The target is a DUF2187 domain-containing protein from Bacillaceae: MEAIILLTNTEEPKVKIAELGDVVKFERKEMDLQGVVVKATENSVIVDLKVMPNYQSTEIENYITVVNHKKYTIVAKRKK

The starting nanobody, numbered sequentially along its chain: QVQLQESGGGLVQAGGSLRLSCAVSGSISDDLSDGWYRQAPGKQREFVASIYELDLTVYRDSVKGRFTISRDNAKNTVYLQMNSLKPEDTAVYYCNASEIRDGDGVRTENYWGQGTQVTVSS

This is the structural model for those sequences.
Amino acid sequence: MEAIILLTNTEEPKVKIAELGDVVKFERKEMDLQGVVVKATENSVIVDLKVMPNYQSTEIENYITVVNHKKYTIVAKRKK
Amino acid sequence: QVQLQESGGGLVQAGGSLRLSCAVSGSISDDLSDGWYRQAPGKQREFVASIYELDLTVYRDSVKGRFTISRDNAKNTVYLQMNSLKPEDTAVYYCNASEIRDGDGVRTENYWGQGTQVTVSS
Repeated sequence: MEAIILLTNTEEPKVKIAELGDVVKFERKEMDLQGVVVKATENSVIVDLKVMPNYQSTEIENYITVVNHKKYTIVAKRKK
Repeated sequence: QVQLQESGGGLVQAGGSLRLSCAVSGSISDDLSDGWYRQAPGKQREFVASIYELDLTVYRDSVKGRFTISRDNAKNTVYLQMNSLKPEDTAVYYCNASEIRDGDGVRTENYWGQGTQVTVSS
């Protein structure tokens, strides 16, 4: 079963995976949000929104969030 | 229990320099970020600088090139070197640390210091 699934999935569209320091955008509840990738995992990135303008809130702990690799686009790469 | 204590603030003339320190006590098991924020009277707290793993740093545009964030892991201390200070930099500066609480990045904890006053006179 797994081998058949792997064979059928080899032609999936390429997913661009953000790296540490990239800026990504994603949608939450019809809002466009952006943030800096601060950690990457196998399936997702952790994004810090606190570095963006207007992050203001008394509950700033909610501005670090997890976004699946399929749910964001990269808008800027880390400059080297 | 994690506690953050800022120091190094004070009164300085425009063009001068200060170095802020944030001593971290307690154990942070999965340190995600360390940062500096500031709040002037009558204004909301704003981001200044952050440092993440692999020496990634991010700065507010208005301080880029003038401020430098760094971390000394041996001393468990985060620094903010502030050069070319302007009156607009006058604020209470707070350090912040975030950690991953549940190992998978689903939950994070944020810790804040009590703040240190920086006053830049013209």

All structures and binding outcomes here come from computational prediction, not from measurement.

## Candidate 1

What does Val58→Leu/Val106→Gly do to the starting nanobody?

Prediction: Binding strengthens, and this becomes the template, the best design so far. In CDR2, Val58 packed against target Val51; the longer leucine also reaches Val36 and Asp48, plausibly filling the surface better. CDR3 position 106 only grazes the target with either residue. The pose also shifts, so neither swap can take sole credit.

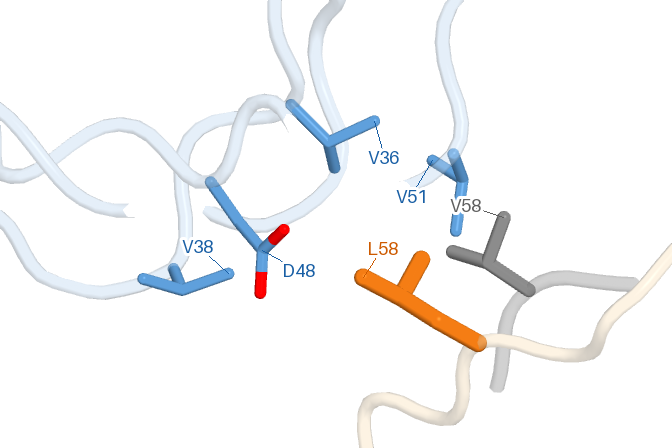
Val58→Leu beside target Val36, Val38, Asp48 and Val51, with the old side chain gray, the new one orange and the target blue. Throughout, dashed lines are the polar contacts of just the one model drawn; a bond that most other predictions lack is treated as absent in the text.

## Candidate 2

How does Leu32→Ile/Ser50→Tyr/Asp104→Asn compare with the template?

Prediction: It scores below the template and is set aside. In CDR1, isoleucine trades Leu32's contacts with target Lys39 and Ile64 for Val38, perhaps because it branches closer to the backbone. Binder Tyr50 packs against target Lys50, which serine only brushed, but neighboring Tyr52 loses its hydrogen bond to that lysine. Position 104 loses a faint contact.

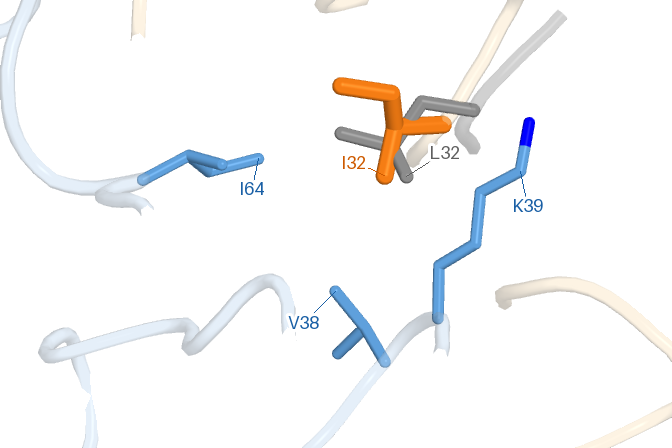
Leu32→Ile with target Val38, Lys39 and Ile64.

## Candidate 3

What follows from Leu54→Tyr/Asp55→Asn/Leu56→Tyr in CDR2?

Prediction: Affinity falls, so the template stays. Tyr54 meets target Leu20 just as leucine did, and Asn55 drifts from target Arg78. Tyr56 exchanges target Val38 for Val36, which binder Leu58 stops touching. The ring may be displacing a useful neighbor.

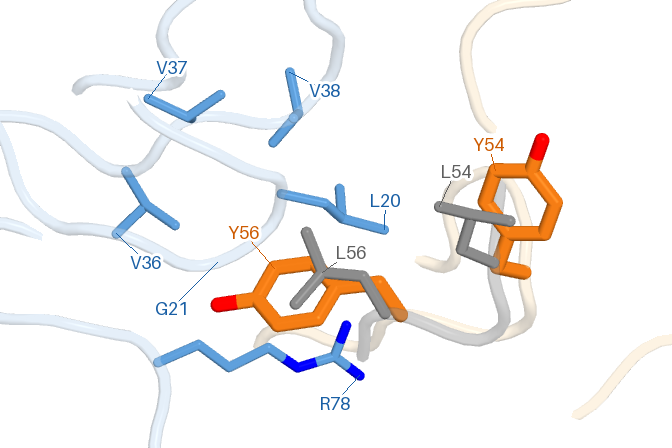
Leu54→Tyr and Leu56→Tyr near target Leu20, Gly21, Val36, Val38 and Arg78.

## Candidate 4

What is the effect of Asp55→Asn/Leu58→Gln/Thr108→Lys?

Prediction: The modelled interaction gets far weaker, and the template stands. No reliable pose emerges, so the new contacts are unknown. Leu58 lay against target Val36, Asp48 and Val51, and Thr108 against Ile64. A polar amide and a charged amine probably suit these largely hydrophobic spots poorly.

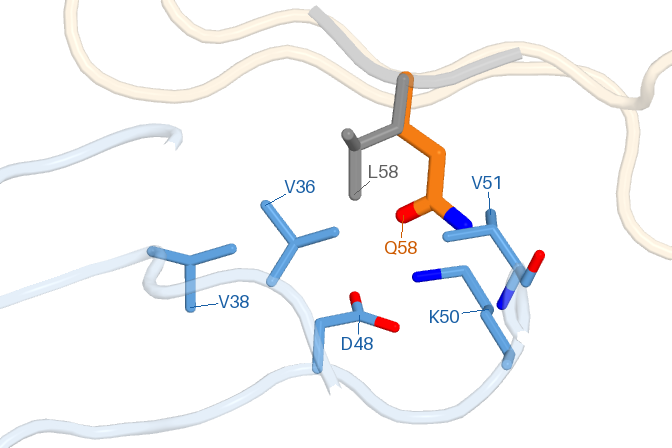
Leu58→Gln laid onto the template's pose, near target Val36, Asp48 and Val51.

## Candidate 5

Where does Leu54→Gly/Ser98→Leu/Gly103→Glu leave the design?

Prediction: These swaps are expected to enhance affinity and are carried forward. Position 54 gives up target Leu20, but the flexible glycine's backbone hydrogen-bonds to Arg78. In CDR3, Leu98 packs against target Tyr63 and Ile64, where serine barely reached Tyr63, so it probably buries more hydrophobic surface. Binder Glu103 has no stable partner, while Ser50 gains a hydrogen bond to target Lys50.

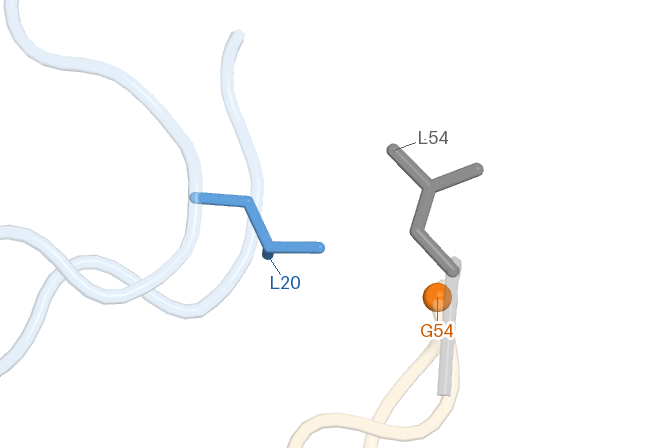
Leu54→Gly next to target Leu20.

## Candidate 6

What happens with Arg101→Leu/Gly105→Thr/Asn110→His in CDR3?

Prediction: Affinity rises, making this the new template. Asn110 rested on target Glu61; histidine keeps that contact, hydrogen-bonds to its backbone and reaches Tyr63. Positions 101 and 105 hardly engage the target before or after. However, binder Ile100 now meets target Ile46, and Glu103 touches Thr41 and forms a salt bridge with Lys39. Some of the gain may come from a resettled loop.

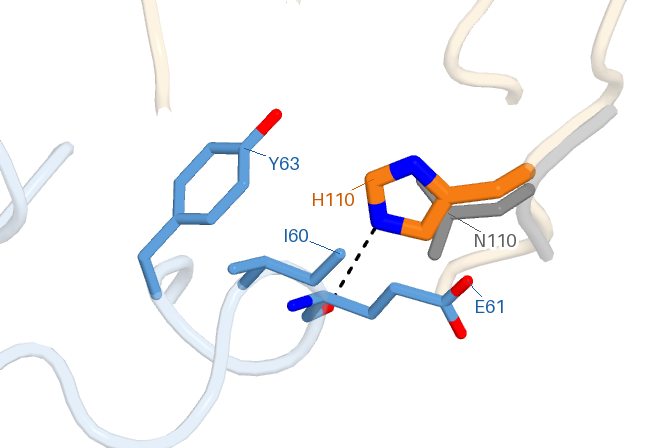
Asn110→His with target Ile60, Glu61 and Tyr63.

## Candidate 7

How does the template respond to Tyr59→His/Leu98→Gly/Gly106→Leu?

Prediction: Binding weakens sharply, and the swaps are dropped. Gly98 has no side chain to cover target Tyr63 and Ile64, and His59 loses a marginal contact with Val51. Leu106 gains packing on target Ile46, Ile64, Thr65 and Val66, but this either fails to compensate or itself disturbs the fit.

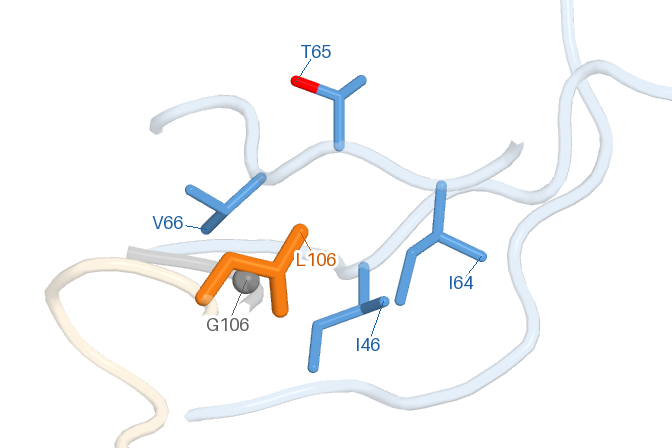
Gly106→Leu against target Ile46, Ile64, Thr65 and Val66.

## Candidate 8

What does Tyr52→Ser/Gly54→Glu do in CDR2?

Prediction: The pair is expected to reduce affinity and is not kept. Tyr52 packed against target Val38 and Asp48 and hydrogen-bonded to the latter; serine offers a hydroxyl but apparently lacks the reach. Glu54 touches target Leu20 and forfeits the backbone bond to Arg78.

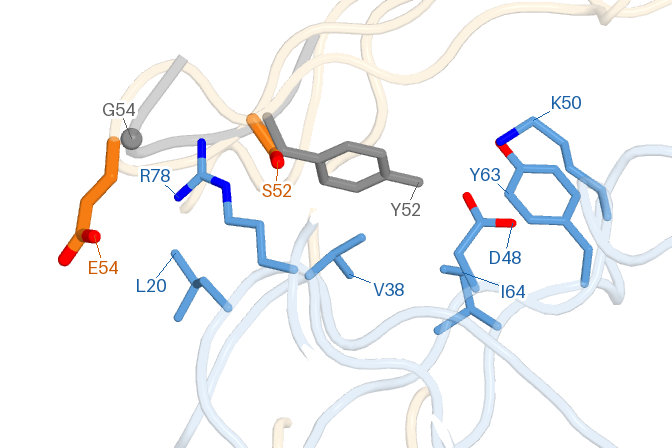
Tyr52→Ser and Gly54→Glu near target Leu20, Val38, Asp48 and Arg78.

## Candidate 9

How does Tyr52→Trp/Leu56→Phe/Glu103→Asp fare?

Prediction: The modelled interaction gets weaker, leaving the template in place. Trp52 reaches target Ile64 but lacks tyrosine's hydrogen bond to Asp48, and binder Leu32 loses its own contact with Ile64. Phe56, like tyrosine earlier, moves from target Val38 to Val36. The shorter Asp103 keeps the salt bridge to target Lys39 but no longer touches Ile46.

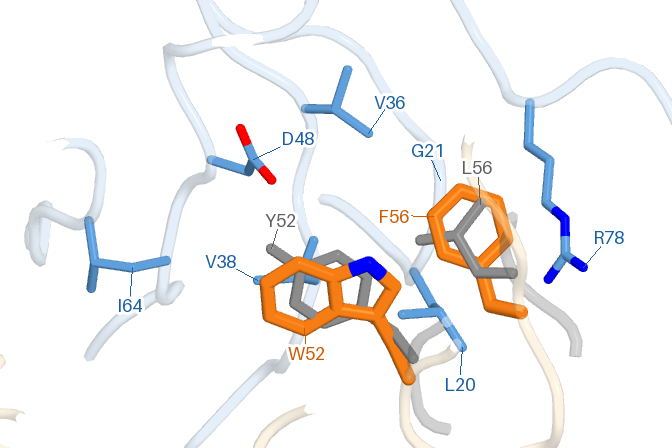
Tyr52→Trp and Leu56→Phe among target Leu20, Val36, Val38, Asp48 and Ile64.

## Candidate 10

What comes of Asp31→Lys/Asp55→Gly?

Prediction: Affinity is essentially unchanged, and the template is retained. CDR1 position 31 has no lasting target contact with either charge, and position 55 only skims target Arg78 either way. Binder Gly54 loses its bond to Arg78, which suggests that bond is dispensable.

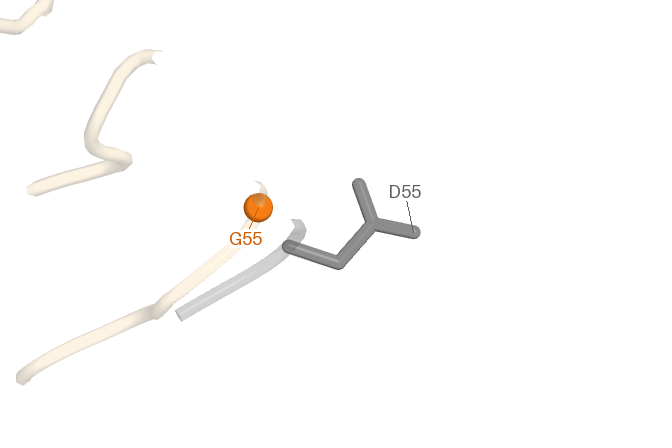
Asp55→Gly, with no target residue close enough to be drawn.

## Candidate 11

What about Ser29→Phe/Asp30→Ser/His110→Asp?

Prediction: It scores about level with the template, which stays. CDR1 positions 29 and 30 remain off the interface. Asp110 gives up histidine's hydrogen bond and packing at target Glu61 and only brushes Tyr63. A new backbone bond from binder Gly106 to target Asn62 may compensate, or His110 may matter less than its contacts imply.

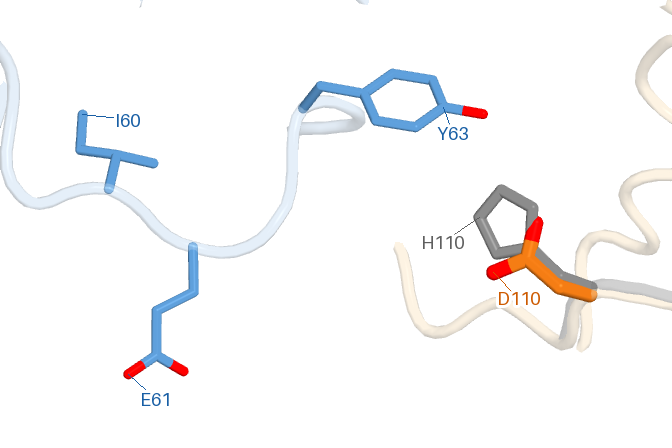
His110→Asp near target Ile60, Glu61 and Tyr63.

## Candidate 12

How does Leu32→Met/Ser50→Asn/Gly106→Lys affect the complex?

Prediction: Binding weakens, so nothing carries forward. Met32 keeps target Lys39 and adds Val38 and Ile46 but, like isoleucine, leaves Ile64. Binder Asn50 preserves the hydrogen bond to target Lys50, while Lys106 finds no steady partner. Binder Ile100 and Glu103 lose target Ile46 and Thr41 respectively, hinting that CDR3 sits less snugly.

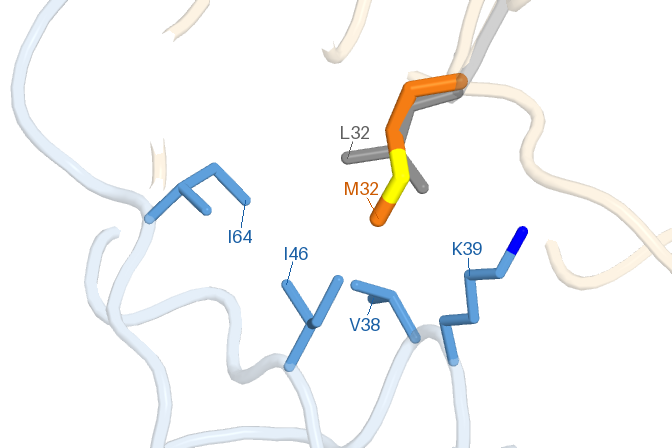
Leu32→Met with target Val38, Lys39, Ile46 and Ile64.

## Candidate 13

What results from Leu56→Phe/Leu58→Thr/Asp104→Asn?

Prediction: Affinity drops, and the template holds. Phe56 again abandons target Val38 for Val36. Thr58 touches only target Val51, as the original valine did, suggesting that short branched side chains cannot span the patch out to Val36 and Asp48. Position 104 stays on the fringe.

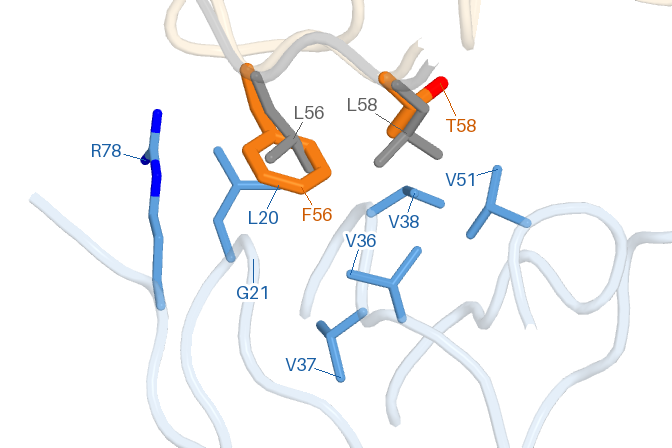
Leu56→Phe and Leu58→Thr near target Leu20, Val36, Val38, Val51 and Arg78.

## Candidate 14

How does Ser50→Arg/Leu98→Thr measure up?

Prediction: The modelled interaction is about as strong as before, so the template is unchanged. Binder Arg50 replaces serine's hydrogen bond to target Lys50 with a salt bridge to Asp48 and packing on Tyr63. Thr98 loses target Ile64 but still packs on Tyr63 and now hydrogen-bonds to it. Polar gains may offset the lost packing, including that of binder Phe47 and Leu58 on target Val51.

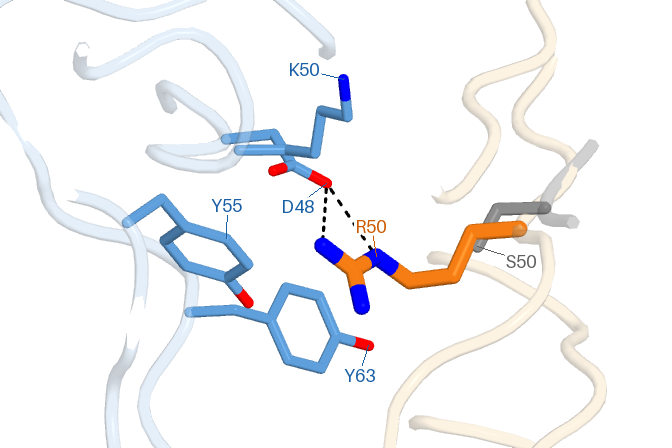
Ser50→Arg among target Asp48, Lys50, Tyr55 and Tyr63.

## Candidate 15

What changes with Leu98→Phe/His110→Ser?

Prediction: These swaps are predicted to weaken binding and are discarded. Phe98 keeps target Tyr63 but loses Ile64, as does binder Thr108, and Ser110 lets go of target Glu61 and Tyr63. Since replacing His110 was tolerated earlier, the rigid ring at 98 is the likelier cause, though it is not tested alone.

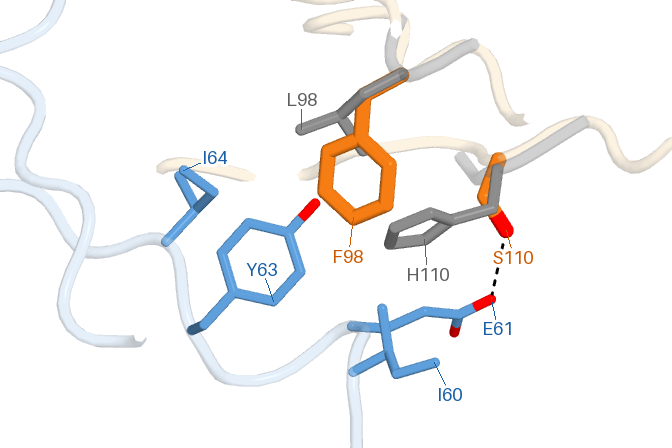
Leu98→Phe and His110→Ser near target Glu61, Tyr63 and Ile64.

## Candidate 16

What does Ser50→His/Glu103→Asp/Gly106→Thr bring?

Prediction: It scores below the template and is not adopted. Binder His50 keeps the bond to target Lys50 and adds Tyr63, but Asp103 loses the Lys39 salt bridge and Ile46. Thr106 settles on target Ile64, Thr65 and Val66, while binder Leu98 and Thr108 lose Ile64, possibly crowded out.

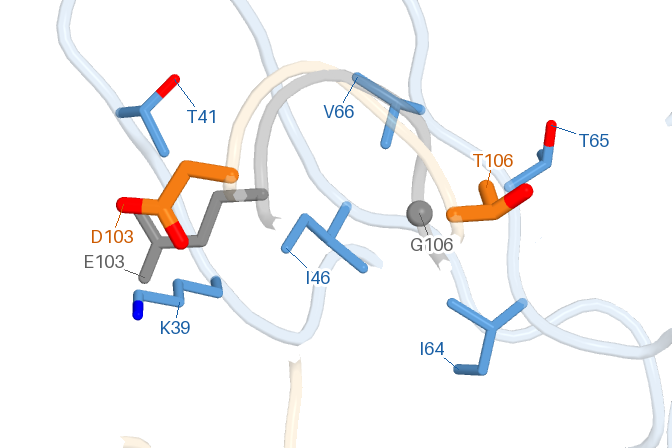
Glu103→Asp and Gly106→Thr near target Lys39, Thr41, Ile46, Ile64 and Val66.

## What the target wants

The best design is candidate 6, which is predicted to bind far more strongly than the starting nanobody, with a confidently modelled interface: QVQLQESGGGLVQAGGSLRLSCAVSGSISDDLSDGWYRQAPGKQREFVASIYEGDLTLYRDSVKGRFTISRDNAKNTVYLQMNSLKPEDTAVYYCNALEILDEDTGRTEHYWGQGTQVTVSS

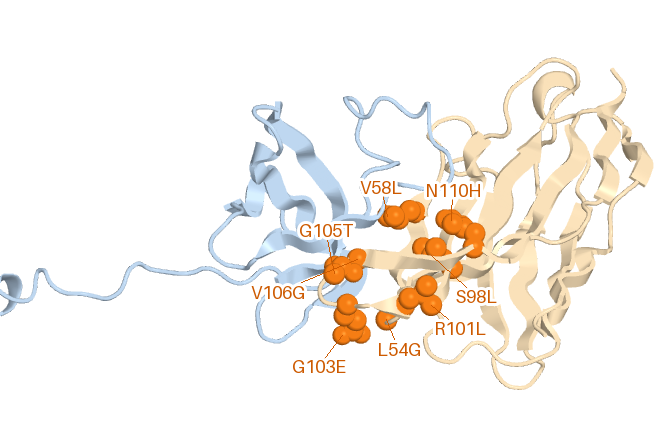
The whole final complex, with the target pale blue, the binder pale orange and side chains that differ from the start as orange spheres.

Every candidate combines swaps, so preferences at single positions are inferences. In CDR2, the predictions favor leucines at 56 and 58 to cover target Leu20, Val36, Val38 and Val51, and tyrosine at 52 to pack while hydrogen-bonding to Asp48. They also favor glycine at 54 and serine at 50, facing target Lys50, although Arg50 paired with Thr98 does about as well.

Around target Tyr63 and Ile64, the preferred binder residues are Leu32, Leu98 and Thr108. Glutamate at 103 has the length to pair with target Lys39 while touching Thr41 and Ile46. Binder framework residues Tyr37, Arg45, Phe47 and Trp112 complete the interface but are never varied. Positions 29 to 31, 55 and 110 appear more tolerant.

The predictions argue against aromatic rings at 56, short or polar residues at 58, replacing Tyr52, shortening Glu103, glycine or phenylalanine at 98, and anything larger than glycine at 106. Added bulk often makes new contacts on this target while neighbors lose theirs, so the fit of the whole loop appears to matter most.